Client: A histidine, the first of an adjacent pair on a helix, stands out at this site on my target, a bacterial PRC-barrel domain-containing protein.

The target sequence is: MGEHQRDSEWNVAEWHGKMLVDRNGEKIGKLQDVYVDVENDEPQFGTVKEGFIGRHLTFVPLGGISVGPDDLQVAVSKEQVKDAPNIEQHGDELSQADESVLYHHYELNYTPPNTESGRRLARR

My starting minibinder, 64 residues long, is: PPPPSRAELERRARMLYRRMRELAEAVAEAAARGGEEGEARSRELYREYRIPQRMFRRTMRALQ

The predicted pose of the binder on its target:
């Protein structure tokens, strides 16, 4: 009864559908989904569909994001995003292996979670 | 030389994907060990991961 509400995660709903632009303002793609840290519900990555082959999604880190009226500016470059790992969407989670290569690509520190879920990220 | 068949491309894609998965798991294991040596090893394994990853992307593009 009282647990149907997950209000804190929905605070990023205003970001869905906005255009992601890189640190120089170049277009990356339209934000589709947000992946949060499962331990604190903080947004970590957004996904975009770049229109390339298959069902692969491109993950873009949201750290250092600047929220504008028409777009979201991320701290990474479009070139780094284009070179990102190919990750297939399998439900709401990534495997630890996918998480590790994603974090390494963007030079972020990755410590696999050692608690119940075994995952660090979940789609919200 | 004749172009590879669709079946050959699918076999290549599966083999490359398996190699990518193995390397990605190794990256995660090295990162979990931690320390300067664990971080250096994970970065090295990540560089190795990019080789089959680029080949996989090319193979999947050809299958389209």
């Amino acid at each position: 009864m009282g647990e149907h509400q997950r209000d804190s995660e929905w605070n990023v709903a205003e970001w869905h559908g906005k255009m992601l632009v890189d640190r120089n303002g170049e277009k990356i793609g339209k934000l589709q989904d947000v992946y949060v840290d499962v331990e604190n519900d903080e947004p970590q990555f957004g996904t975009v569909k770049e229109g390339f082959i298959g069902r692969h999604l491109t993950f873009v880190p949201l750290g250092g994001i600047s929220v504008g009226p028409d777009d979201l500016q991320v701290a990474v470059s479009k070139e780094q995003v284009k070179d990102a790992p190919n990750i297939e969407q399998h439900g709401d989670e990534l495997s630890q292996a996918d998480e590790s290569v994603l974090y390494h690509h963007y030079e972020l520190n990755y410590t696999p979670p050692n608690t119940e879920s075994g995952r660090r990220l979940a789609r919200r | 030389p004749p172009p590879p068949s669709r079946a050959e491309l699918e076999r290549r894609a599966r083999m490359l994907y398996r190699r990518m998965r193995e390397l990605a798991e190794a990256v995660a294991e090295a990162a979990a060990r931690g320390g300067e040596e664990g971080e250096a090893r994970s970065r090295e394994l990540y560089r190795e991961y990019r080789i089959p990853q680029r080949m996989f992307r090319r193979t999947m593009r050809a299958l389209q």

Consultant: All the structures and outcomes we discuss are computed predictions, untested by experiment. The starting binder has no reliably placed position on the target.

Client: What does S42R, in the binder's second helix, do?

Consultant: It is predicted to be harmful. Neither the serine nor the arginine version docks convincingly, so contacts cannot say why. We keep the starting design.

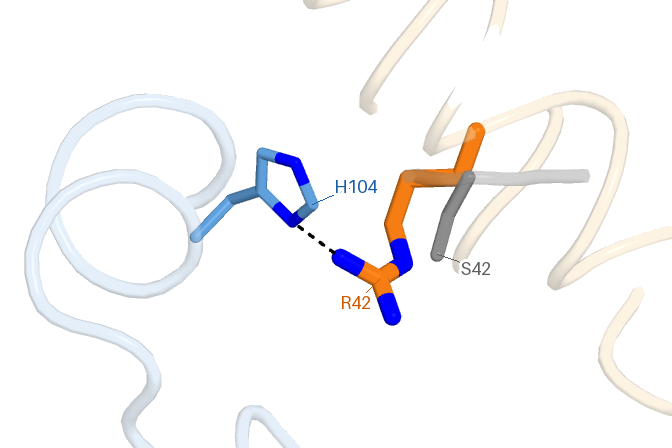
Binder mutation S42R beside target His104, with the old side chain gray, the new one orange and target residues blue. Throughout, dashed lines are the polar contacts of just the one model drawn; a bond that most other predictions lack is treated as absent in the text.

Client: And Y17E, in the first helix?

Consultant: That comes out ahead in the prediction and becomes the best design so far. The binder now takes a defined position, although its Glu17 lies near the target's Glu88. Like charges should repel, so this contact does not explain the gain.

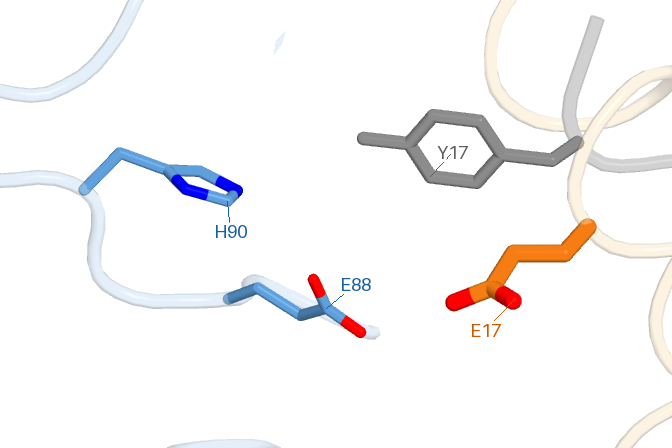
Y17E with target Glu88 and His90.

Client: What about adding A31V on the same helix?

Consultant: It is predicted to improve binding, and we carry it forward. Alanine only grazes target Pro112, whereas valine rests against target Tyr110, plausibly because its larger nonpolar side chain reaches the ring. Binder Ser42 also gains contact with target His104.

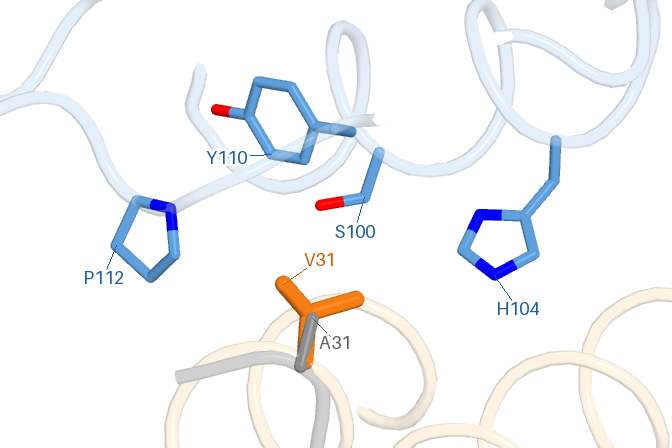
A31V with target Ser100, His104, Tyr110 and Pro112.

Client: How does A24T, also in the first helix, fare?

Consultant: It comes out far behind in the prediction. Threonine keeps alanine's contact with target Ala97 and adds Val101, but among other shifts, binder Val27 loses target His104 and binder Tyr49 loses Val101. A larger side chain here may disturb the neighboring packing.

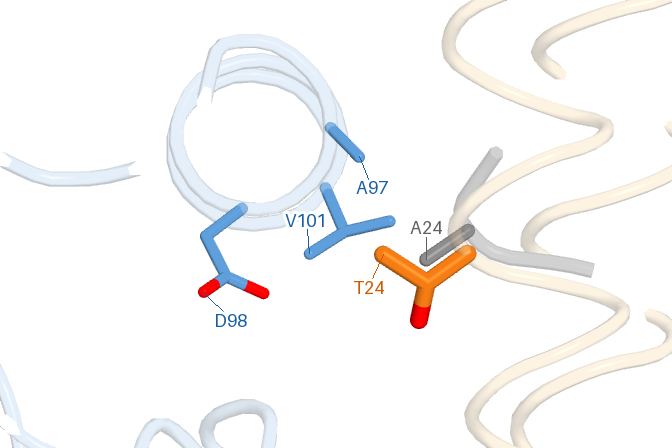
A24T with target Ala97, Asp98 and Val101.

Client: And R50K, in the second helix?

Consultant: It is predicted to be harmless, with no real gain, so arginine stays. Both positive side chains form a salt bridge with target Asp83, and lysine's extra hydrogen bond to that residue's backbone brings no evident benefit.

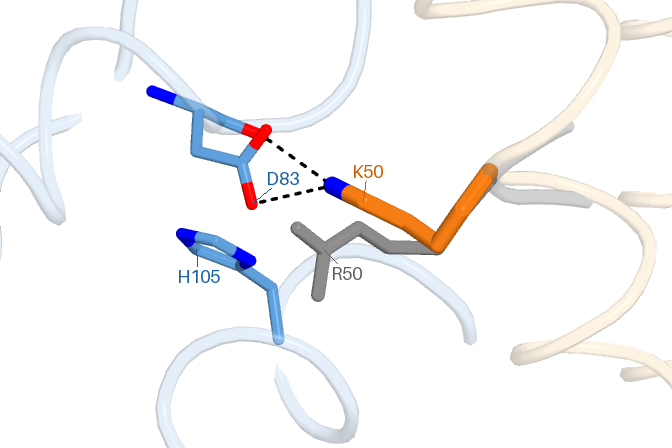
R50K with target Asp83 and His105.

Client: What if V31I is paired with Y46L in the second helix?

Consultant: The pair is predicted to impair binding severely, and the binder no longer docks reliably. Before, binder Val31 meets target Tyr110, while binder Tyr46 lies against target Val101, His104 and His105, hydrogen bonding to the last. Leucine has neither ring nor hydroxyl, a plausible cause, though the two mutations are not separated.

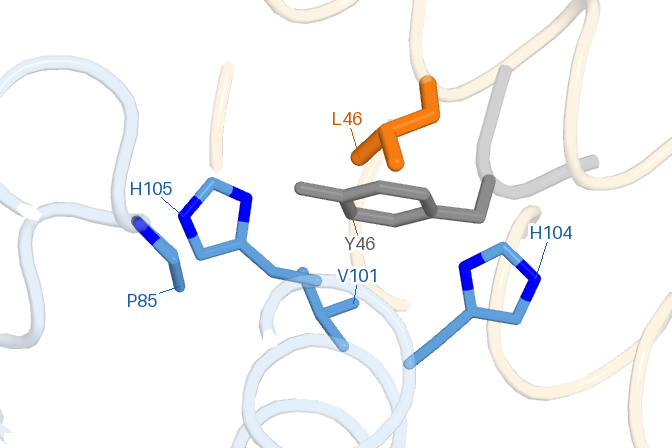
Y46L with target Pro85, Val101, His104 and His105.

Client: How about Y46R with R57L, both in the second helix?

Consultant: This variant falls far behind in the prediction, again without a dependable placement. Besides losing the tyrosine, it removes binder Arg57, which forms a salt bridge with target Asp83 and hydrogen bonds to the backbone of Lys82, Asp83 and Ala84. Leucine's side chain can do neither, but either mutation could be responsible.

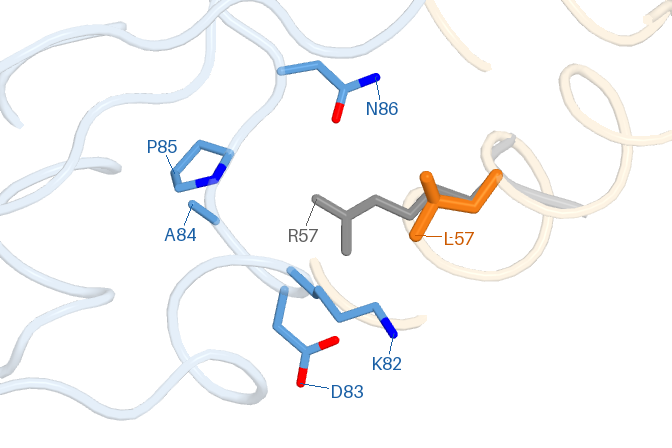
R57L, laid onto the earlier design's pose, with target Lys82 through Asn86.

Client: And R43P with F56R, on that same helix?

Consultant: Predicted binding is about unchanged, so neither is kept. Binder position 43 only brushes target His104, as arginine or proline. Binder Phe56 leans on target His56 and Asn86, while its replacement just skims Asn86, suggesting that this packing is dispensable.

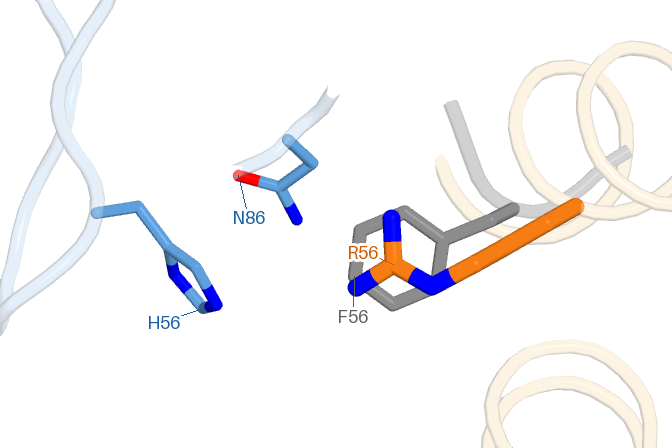
F56R with target His56 and Asn86.

Client: What does Q53Y, a turn away from binder Phe56, do?

Consultant: It is predicted to diminish binding. Glutamine hydrogen bonds to the target backbone at Asp83 and Ala84. Tyrosine keeps the Ala84 bond and presses against Ala84 and Pro85, while the binder's first helix loses some packing. The ring may be too bulky for this loop.

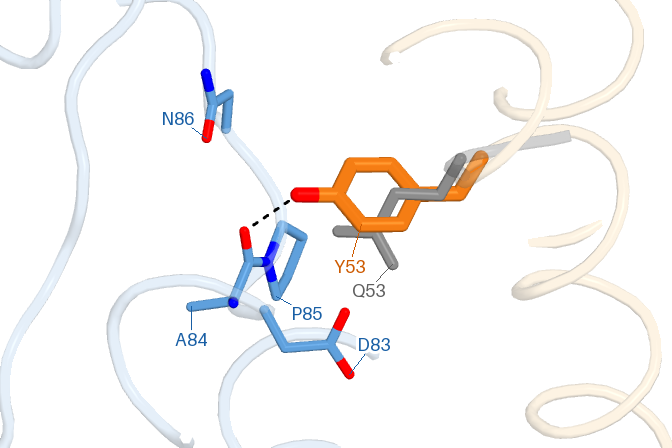
Q53Y with target Asp83, Ala84, Pro85 and Asn86.

Client: What about R43Q together with F56W?

Consultant: They come out about level in the prediction and are not adopted. Binder Gln43 hardly reaches target His104, just like arginine. Tryptophan retains phenylalanine's contacts and adds target Ile53, but binder Ala28 loses target Ala97.

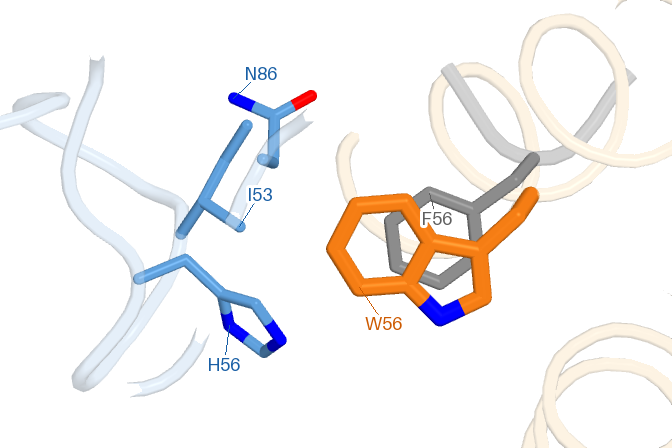
F56W with target Ile53, His56 and Asn86.

Client: And V27E, in the first helix?

Consultant: That is predicted to be very harmful, leaving no trustworthy docking. Valine nestles against target Ser100, Val101 and His104. Glutamate would probably bury a charge where a compact nonpolar group fits.

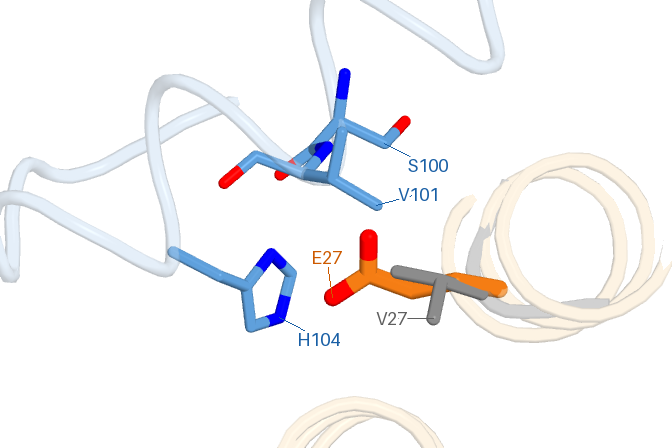
V27E, laid onto the earlier design's pose, with target Ser100, Val101 and His104.

Client: How does V31F compare?

Consultant: It comes out behind in the prediction. Phenylalanine meets target Tyr110 as valine does, and binder Arg43 gains target His104. However, binder Val27 loses His104 and binder Ala28 loses target Ala97, as though the ring displaces the first helix.

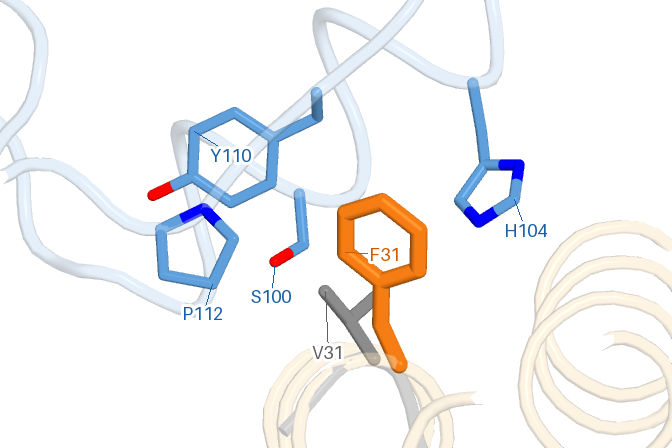
V31F with target Ser100, His104, Tyr110 and Pro112.

Client: What if R50K is combined with Q53N?

Consultant: Together they are predicted to boost binding, and both join the best design so far. Binder Asn53 trades glutamine's bond to target Asp83 for hydrogen bonds to the backbone and side chain of Asn86, keeps the Ala84 bond and rests on Pro85. The salt bridge to Asp83 passes from binder positions 50 and 57 to Arg54. Since R50K alone is neutral, the shorter amide may fit the loop better, but no variant isolates it.

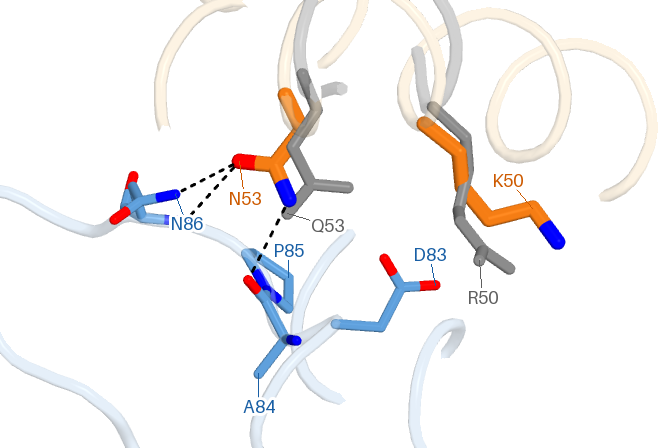
Q53N and R50K with target Asp83, Ala84, Pro85 and Asn86.

Client: And N53H from there?

Consultant: It is predicted to impair binding. Histidine still bonds to target Ala84 and Asn86, but loses the Asn86 backbone bond and the Pro85 packing. Binder Arg57 also loses its bond to Ala84, and binder Glu17 its bond to target His56. As with tyrosine, a ring seems to suit this loop less than an amide.

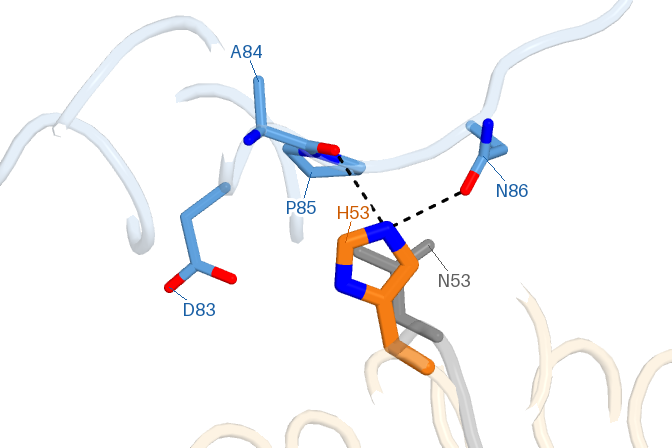
N53H with target Asp83, Ala84, Pro85 and Asn86.

Client: What about A24Y?

Consultant: This mutation is predicted to be harmful. Tyrosine keeps target Ala97, adds Val101 and hydrogen bonds to Asp98, yet binder Val27 leaves target Ser100, and binder Val31 moves from target Tyr110 and Pro112 to Gln96. As with threonine, extra bulk appears to shift the helix.

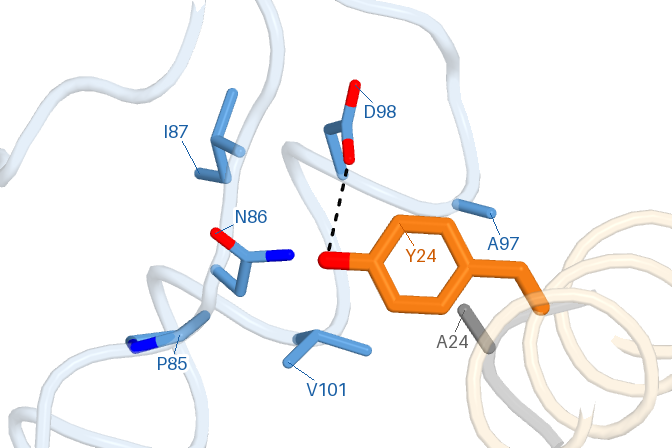
A24Y with target residues including Ala97, Asp98 and Val101.

Client: How does S42G fare?

Consultant: It is predicted to be harmless but no better, so serine stays. Serine touches and hydrogen bonds to target His104, which glycine scarcely reaches. That bond apparently contributes little.

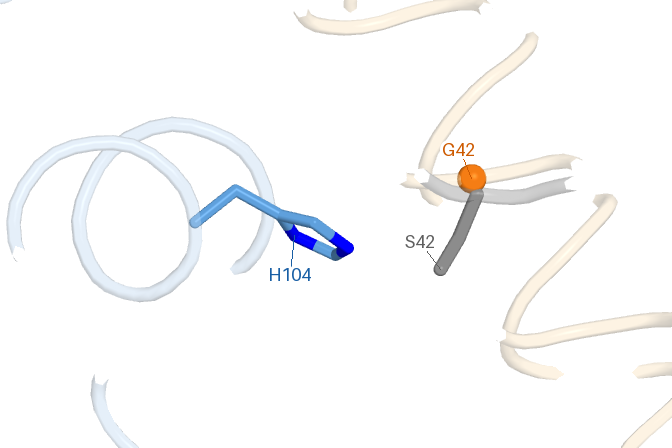
S42G with target His104.

Client: And A28E, in the first helix?

Consultant: It is predicted to be helpful, and we keep it. Alanine only skims target Gln96, Ala97 and Ser100, while glutamate lies against Gln96 and Ala97. With no new salt bridge, reach may matter more than charge. The gain comes despite binder Val31 losing target Tyr110 and Pro112.

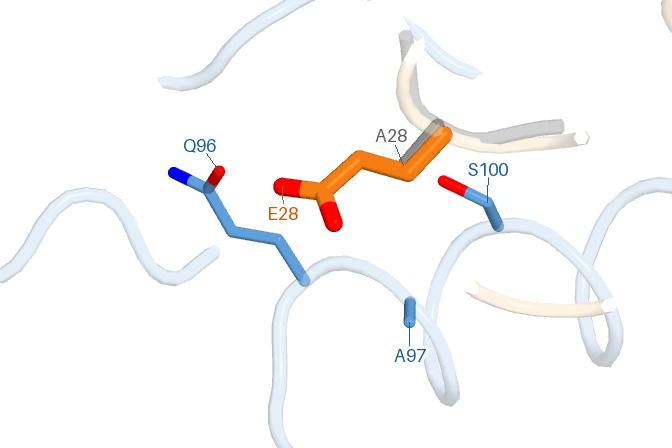
A28E with target Gln96, Ala97 and Ser100.

Client: Which design is best overall?

Consultant: The one carrying Y17E, A28E, A31V, R50K and Q53N. It comes out far ahead of the start in the prediction, with a confidently modelled interface.

Its sequence is: PPPPSRAELERRARMLERRMRELAEAVEEAVARGGEEGEARSRELYREYKIPNRMFRRTMRALQ

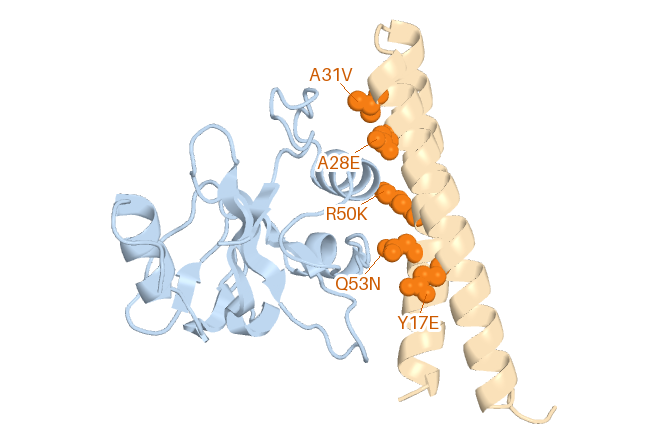
The whole final complex, with the target pale blue, the binder pale orange and side chains that differ from the start as orange spheres.

Client: So what does this target want from a binder?

Consultant: Along the target helix from Gln96 to His105, the predictions favor a binder with small Ala24, nonpolar Val27, longer Glu28 and probably aromatic Tyr46. Valine is preferred to alanine or phenylalanine at binder position 31, and glutamate to tyrosine at 17, though the final contacts do not fully explain either.

Along the target's Lys82 to Asn86, they favor hydrogen bonding to the backbone, through binder Asn53, introduced with Lys50, and probably Arg57. A positive binder residue, here Arg54, pairs with target Asp83. The evidence for Tyr46 and Arg57 comes only from double mutations, as does the apparent tolerance at binder positions 43 and 56.

The predictions argue against extra bulk at binder position 24, a negative charge at 27, and rings at 31 or 53. Several such mutations add local contacts while costing others, so the favored side chains are those that suit the interface as a whole.